# Fitting a nanobody to a YtzH-like protein

A tyrosine sits on a helix of the YtzH-like protein from Bacillaceae, with a run of acidic side chains just beyond it. Our nanobody binds across this patch in the starting model. All structures and binding effects here are computed, not measured.

Target: MPLTTKDQMNVLYDLLTEHAEECCGSVSEYQQIQRLARSLLSKKAINNDDFLQVLPQIYDYGRDGEVSNNDSNYVTSNQDQLNEWINSIQNSNY

Starting nanobody: QVQLQESGGGLVQAGGSLRLSCAKSGRTLYPRAMGWFRQAPGKEREFVAAIEAIGGDTNYADSVKGRFTILRDKGMNTAYLQMNSLEPEDTAVYYCAADFIRRSRGTEEVFWGQGTQVTVSS

Folding the sequences together gives this model.
């Protein structure tokens, strides 16, 4: 069964909140963020313009994180952006 | 550290209403859900209501459905419990809880408030 939009939002929320609350991501987590962001961008059910506008930024976060060589400073340097993206997810309608 | 602070408890006559608030403070953490539990004297702590961060889905204990409503602010920093048509059986200490998921470890953490007393007199 394919993931619903809500399932994808929950997984993305879990990944981003864990990064925001801790220092470190893994390559697999960065790859999953990219896949989720791409998939969510393609869905017609998302109605929140703010969230739609940040999805490309979330994709780029995953892409750049994947090649960061597990640099713990990468996550902390994105702290403000992570918080803003998380708030956007919390306020989205789908 | 996450801290949860309840407020809004007190004494009310049967049929009355109260609104409880639970404010999350301290370290910035993002709960997956927030909720309310209650414990009457001599009884086990029981679930009352919960609200999810994503989608805003709510769940209620059967004993409170139709009378209680759980709400949250946009940032999930505050949860509210609107309690209408209160009955003496609703008398309890009401505890706020926040539920956090650690996907990388497959674990779940729950933080609890100190509790606020609600007393419903006949």
């Amino acid at each position: 069964m394919p993931l619903t939009t809500k399932d994808q939002m929950n997984v993305l929320y879990d990944l981003l909140t864990e990064h925001a609350e801790e220092c470190c991501g893994s390559v697999s987590e960065y790859q999953q963020i990219q896949r989720l962001a791409r998939s969510l961008l393609s869905k017609k059910a998302i109605n929140n313009d703010d969230f739609l506008q940040v999805l490309p930024q979330i994709y780029d976060y995953g892409r750049d994180g994947e090649v960061s060589n597990n640099d713990s400073n990468y996550v902390t340097s994105n702290q403000d952006q992570l918080n803003e993206w998380i708030n956007s997810i919390q306020n989205s309608n789908y | 550290q996450v801290q949860l602070q309840e407020s809004g408890g007190g004494l009310v006559q049967a049929g009355g209403s109260l609104r409880l608030s639970c404010a999350k403070s301290g370290r910035t953490l993002y709960p997956r859900a927030m909720g309310w539990f209650r414990q009457a004297p001599g009884k086990e702590r029981e679930f009352v209501a919960a609200i999810e961060a994503i989608g805003g889905d709510t769940n209620y204990a059967d004993s409170v459905k139709g009378r209680f409503t759980i709400l949250r602010d946009k940032g999930m920093n505050t949860a509210y419990l609107q309690m209408n048509s209160l009955e003496p059986e609703d008398t309890a200490v009401y505890y706020c809880a926040a539920d956090f998921i650690r996907r990388s470890r497959g674990t779940e953490e729950v933080f609890w408030g100190q509790g606020t007393q609600v007393t419903v007199s006949s």

That tyrosine is the target's Tyr13, and the acids are Asp14, Glu18, Glu21 and Glu22. Numbering is sequential along each chain, not by an antibody scheme. Each design mutates the baseline, the best nanobody so far.

## R27L and D57S

Imagine the starting nanobody with R27L and D57S: how would its affinity compare? It is predicted to be lower. Arg27 hydrogen-bonds to the backbone of the target's Glu21, and Asp57 forms a salt bridge with the target's Lys6. Neither replacement keeps a lasting contact, and small gains elsewhere apparently fail to compensate.

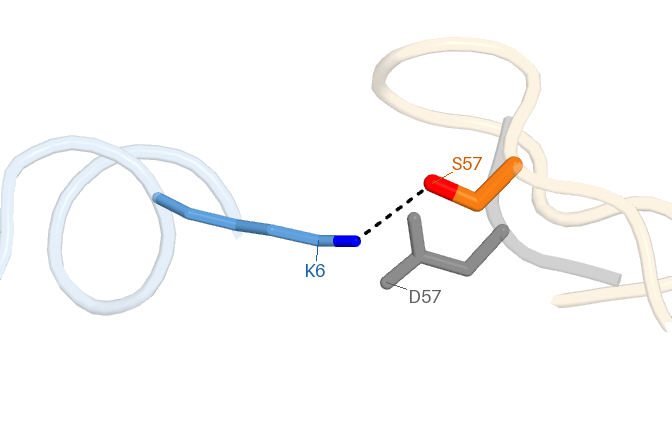
D57S near the target's Lys6, with the old side chain gray, the new one orange and target residues blue. The close-ups each come from a single predicted structure, whose polar contacts are dashed; a bond that most other predictions lack is treated as absent in the text.

## T28R and I54V

Do T28R and I54V strengthen or weaken binding? They are predicted to strengthen it. Thr28 only grazes the target's Glu21, whereas the longer, positive Arg28 makes a salt bridge. Val54 keeps isoleucine's contacts with the target's Asn10, Tyr13, Ile89 and Tyr94, and adds Met9. Either could explain the gain, and both enter the baseline.

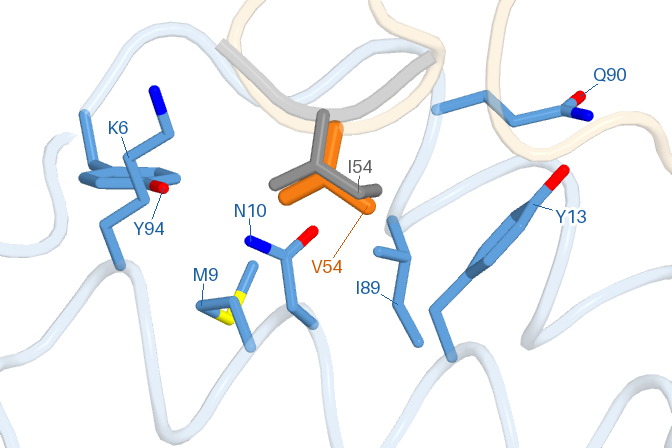
I54V among the target's Met9, Asn10, Tyr13, Ile89 and Tyr94.

## L29I and Y30H

With L29I and Y30H, would binding stay the same? No, it is expected to decrease. His30 keeps tyrosine's contacts with the target's Thr17, Ile86 and Asn83, but both mutated positions lose their backbone hydrogen bonds to Glu21, which probably loosens CDR1.

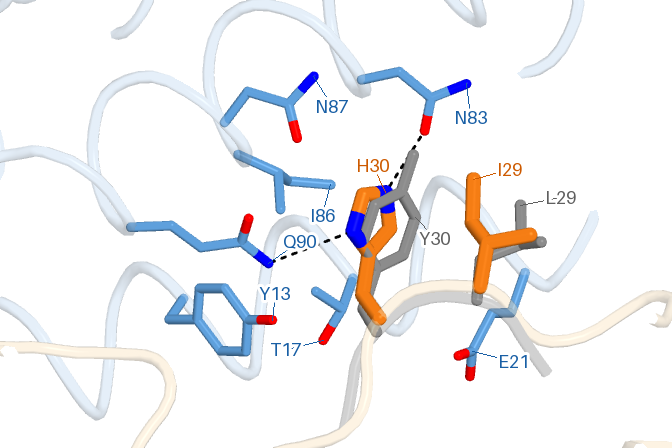
Y30H and L29I beside the target's Thr17, Glu21, Asn83 and Ile86.

## R28P, Y30L and R103S

Is binding gained or reduced with R28P, Y30L and R103S? It is sharply reduced in the prediction. Pro28 cannot form the salt bridge to the target's Glu21, and Leu30 has no polar group for the target's Asn83. Ser103 trades a salt bridge with the target's Asp14 for a hydrogen bond and no longer reaches Val11.

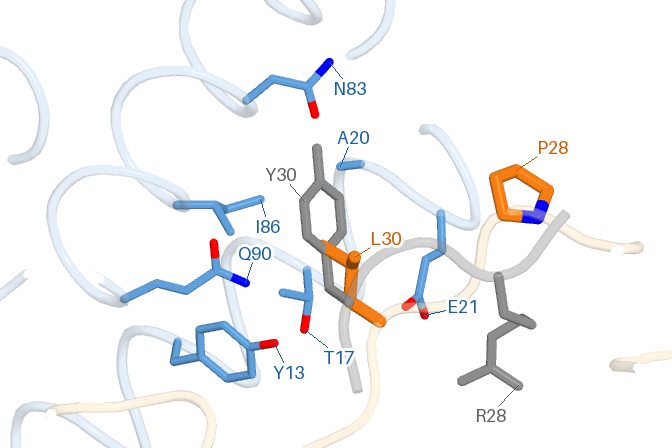
Y30L and R28P near the target's Thr17, Glu21, Asn83 and Ile86.

## V54Y and S104Y

How would affinity compare with V54Y and S104Y? It is predicted to be lower. Tyr54 leaves the target's Asn10, Tyr13 and Tyr94 and reaches Lys6 and Ser92, suggesting that the ring is too big for valine's niche. Tyr104 rests against the target's Leu15 but gives up serine's hydrogen bonds to Glu18.

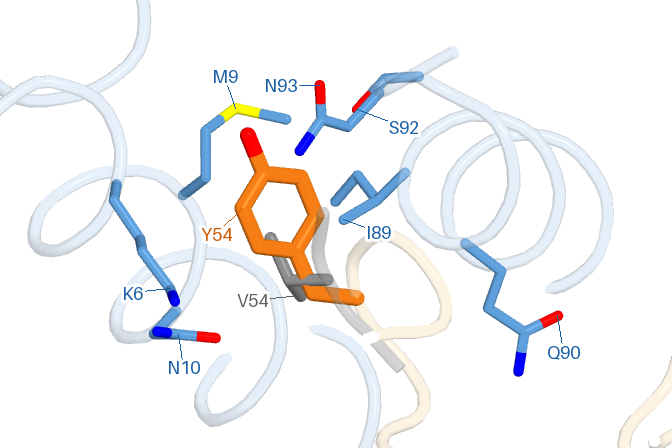
V54Y among the target's Lys6, Met9, Ile89 and Ser92.

## G55A and R102L

Do G55A and R102L strengthen or weaken binding? They are predicted to weaken it greatly, leaving no reliable binding pose. Leucine cannot replace Arg102's salt bridge with the target's Glu22. Gly55 hardly meets the target, though its flexibility may help CDR2 turn.

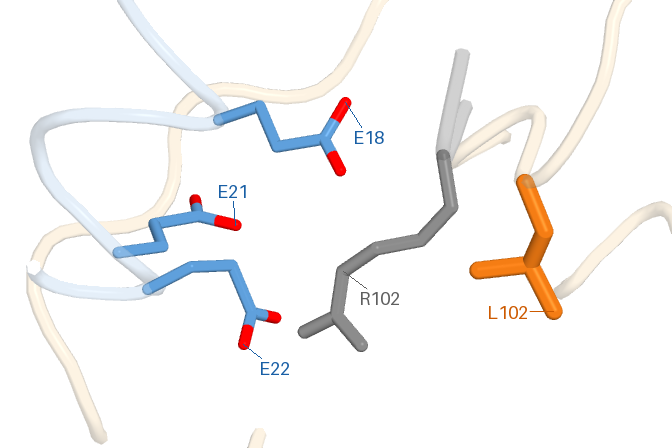
R102L, laid onto the baseline's pose, near the target's Glu18, Glu21 and Glu22.

## P31M and R103N

Would binding hold steady with P31M and R103N? No, a steep drop is predicted, with the nanobody's placement uncertain. Pro31's backbone hydrogen-bonds to the target's Tyr13, and its ring may hold the loop in shape. Asn103 is probably too short to cover the target's Val11 and Asp14 as arginine does.

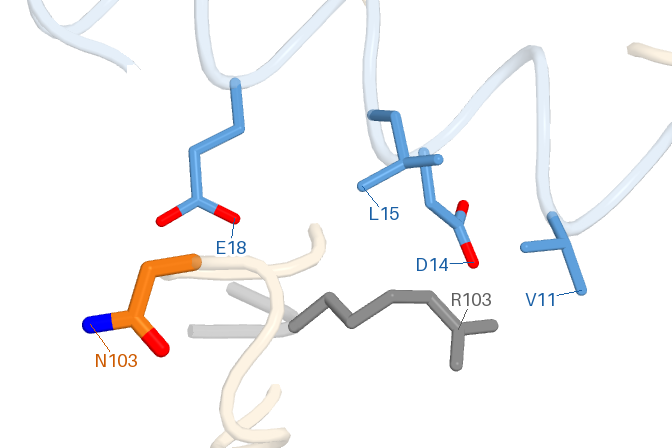
R103N, laid onto the baseline's pose, near the target's Val11 and Asp14.

## R32Q and I101E

Is binding gained or reduced with R32Q and I101E? Modelled binding is greatly reduced, and no convincing pose emerges. Gln32 lacks the charge for arginine's salt bridge with the target's Asp14. Glu101 puts a negative charge near that same acid, so repulsion may add to the loss.

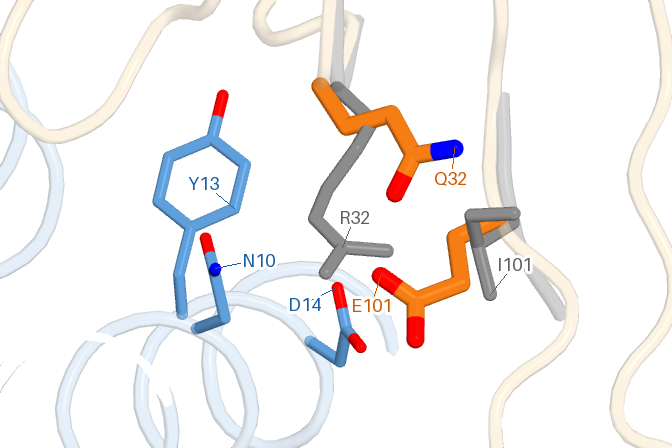
R32Q and I101E, laid onto the baseline's pose, by the target's Asn10, Tyr13 and Asp14.

## P31I and R32N

Picture the baseline with P31I and R32N: how does affinity compare? It is predicted to be far lower, without a dependable pose. Isoleucine removes proline's backbone constraint, while the short, neutral Asn32 is unlikely to match arginine's reach across the target's Asn10, Tyr13 and Asp14.

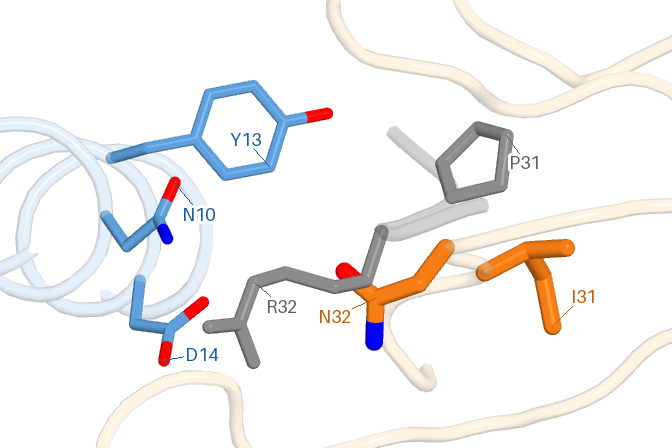
R32N and P31I beside the target's Asn10, Tyr13 and Asp14.

## R32Y and A53Q

Do R32Y and A53Q strengthen or weaken binding? They weaken predicted binding considerably. Tyr32 only brushes the target's Asn10, and the Asp14 salt bridge is gone. Gln53 loses alanine's close fit against the target's Tyr13, perhaps for lack of room. CDR1 also loses its backbone hydrogen bonds to the target's Glu21.

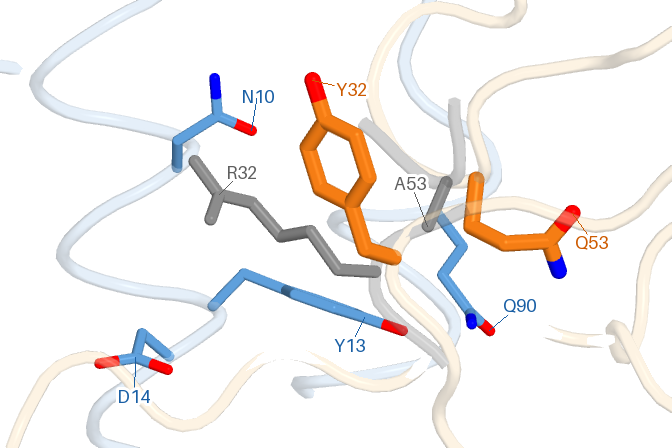
R32Y and A53Q near the target's Asn10, Tyr13, Asp14 and Gln90.

## Y30H and V54I

If Y30H and V54I were the only differences, would binding remain the same? No, it is predicted to fall. His30 picks up the target's Tyr13 but lets go of Glu21. Ile54, the starting residue, again misses the target's Met9. Either loss could matter.

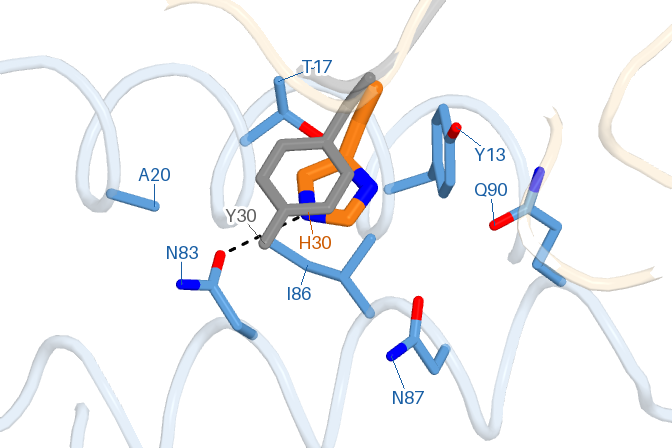
Y30H among the target's Tyr13, Thr17, Asn83 and Ile86.

## R28L and Y30H

Is binding gained or reduced with R28L and Y30H? The prediction is reduced binding. Leu28 cannot form arginine's salt bridge with the target's Glu21. His30 keeps the backbone hydrogen bond to that glutamate here, but no longer lies against it. Every His30 design so far trails the baseline, though always with another mutation.

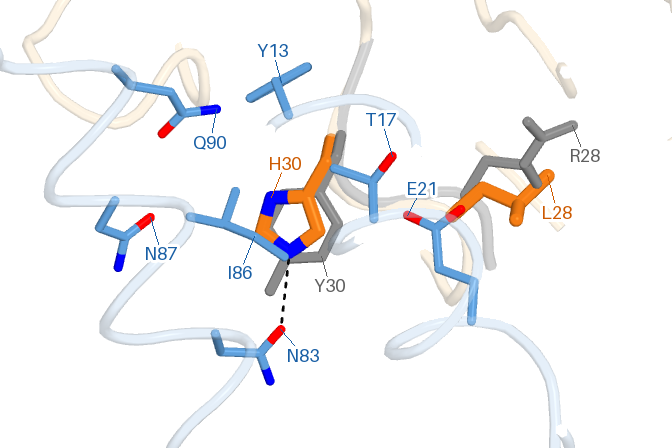
Y30H and R28L near the target's Thr17, Glu21, Asn83 and Ile86.

## R28D and A53S

How would a version with R28D and A53S compare? Its computed affinity is much lower, and its pose is unresolved. Asp28 likely turns attraction to the target's Glu21 into repulsion. Ser53 adds a hydroxyl where alanine's nonpolar methyl meets the target's Tyr13.

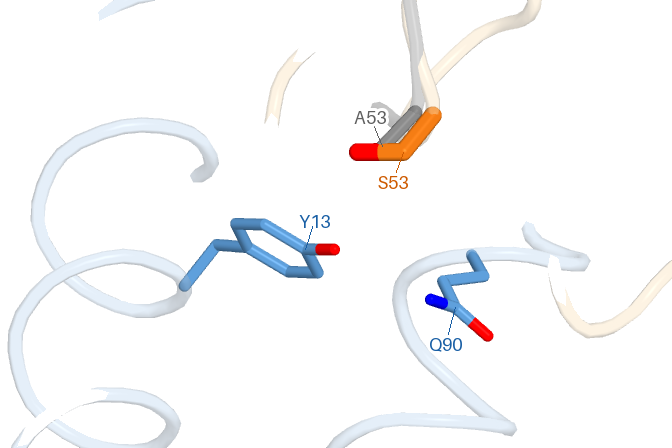
A53S, laid onto the baseline's pose, beside the target's Tyr13 and Gln90.

## L29I, V54A and S104G

Do L29I, V54A and S104G strengthen or weaken binding? They are expected to weaken it severely, and no trustworthy pose remains. Ala54 probably underfills the niche between the target's Met9, Tyr13 and Ile89. Gly104 lacks serine's hydroxyl for the target's Glu18, and the branched Ile29 may disturb CDR1's backbone.

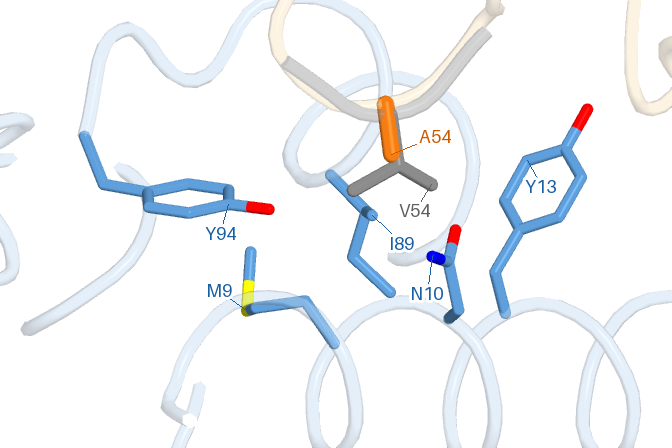
V54A, laid onto the baseline's pose, among the target's Met9, Tyr13, Ile89 and Tyr94.

## R32Y and G55V

Would binding be unchanged with R32Y and G55V? No, it drops heavily in the prediction, with no clear placement. Tyr32 again removes the positive partner for the target's Asp14. Val55 may strain CDR2 or crowd the target's Ser92 and Tyr94.

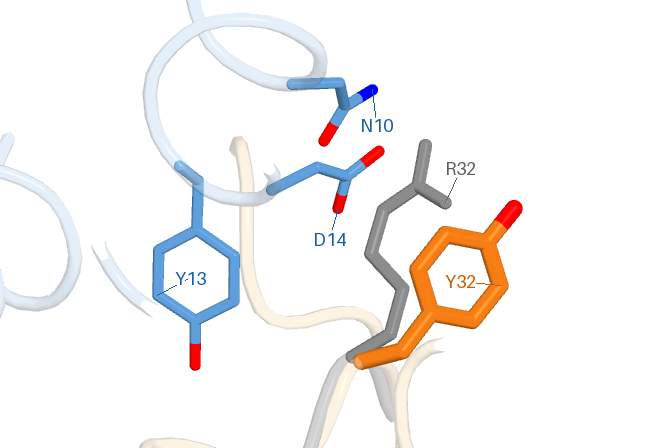
R32Y, laid onto the baseline's pose, near the target's Asn10, Tyr13 and Asp14.

## R32P, A53M and G55P

Is binding gained or reduced with R32P, A53M and G55P? Predicted binding is much reduced, and the pose is uncertain. Pro32 cannot pair with the target's Asp14, and Met53 brings bulk to alanine's spot against the target's Tyr13. The prolines may also distort both loops.

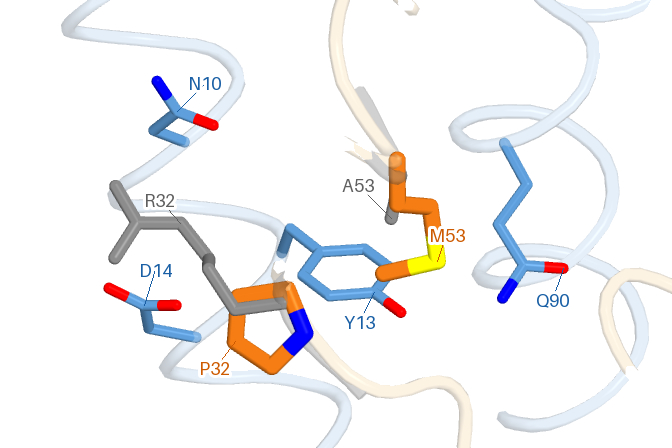
R32P and A53M, laid onto the baseline's pose, by the target's Asn10, Tyr13 and Asp14.

## D99L, R103Y and R105S

Imagine the baseline with D99L, R103Y and R105S: how would affinity compare? It is predicted to be higher, and all three join the baseline. Tyr103 gives up the salt bridge with the target's Asp14 and the contact with Val11. Instead it lies against Asp14, Leu15 and Glu29, with a backbone hydrogen bond to Glu18. The binder's Ile101 also settles against the target's Asp14.

Broader packing is a plausible reason, but it is not isolated. Positions 99 and 105 make no lasting target contact before or after, so contacts cannot explain their part.

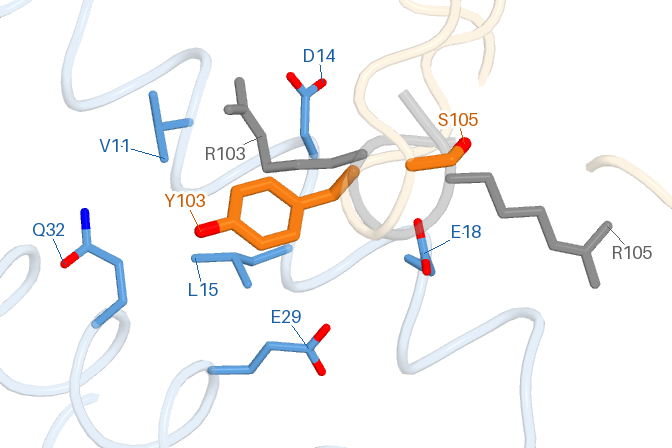
R103Y and R105S near the target's Asp14, Leu15, Glu18 and Glu29.

## What this target wants

The best design carries T28R, I54V, D99L, R103Y and R105S. It has a confidently modelled interface and is predicted to bind far better than the starting nanobody.

Final nanobody: QVQLQESGGGLVQAGGSLRLSCAKSGRRLYPRAMGWFRQAPGKEREFVAAIEAVGGDTNYADSVKGRFTILRDKGMNTAYLQMNSLEPEDTAVYYCAALFIRYSSGTEEVFWGQGTQVTVSS

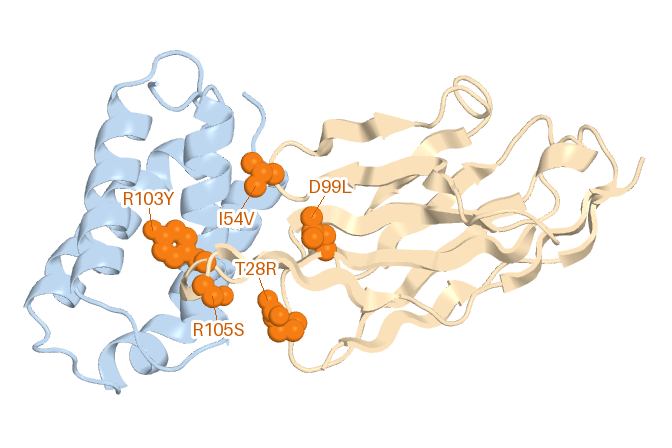
The final complex, with the target pale blue, the binder pale orange and side chains that differ from the start as orange spheres.

Since mutations always come in groups, these lessons are inferences. The predictions favor matched charges: the binder's Arg28, Arg32 and Arg102 face the target's Glu21, Asp14 and Glu22, while its Glu52 and Asp57 face Lys6. Every design that replaces Arg32 fares far worse.

Around the target's Tyr13, they favor a close fit, with the binder's rigid Pro31, small Ala53, medium-sized nonpolar Val54 and flexible Gly55. The binder's Tyr30 suits the target's Thr17, Ile86 and Asn83, and its Ser104 supplies hydrogen bonds to Glu18. Position 103 seems to need size more than charge, as designs with tyrosine or arginine outperform those with serine or asparagine.

The predictions argue against acids near the target's Asp14 or Glu21, bulk at binder positions 53 to 55, shrinking Val54, and changes that loosen CDR1's backbone hold on the target's Glu21.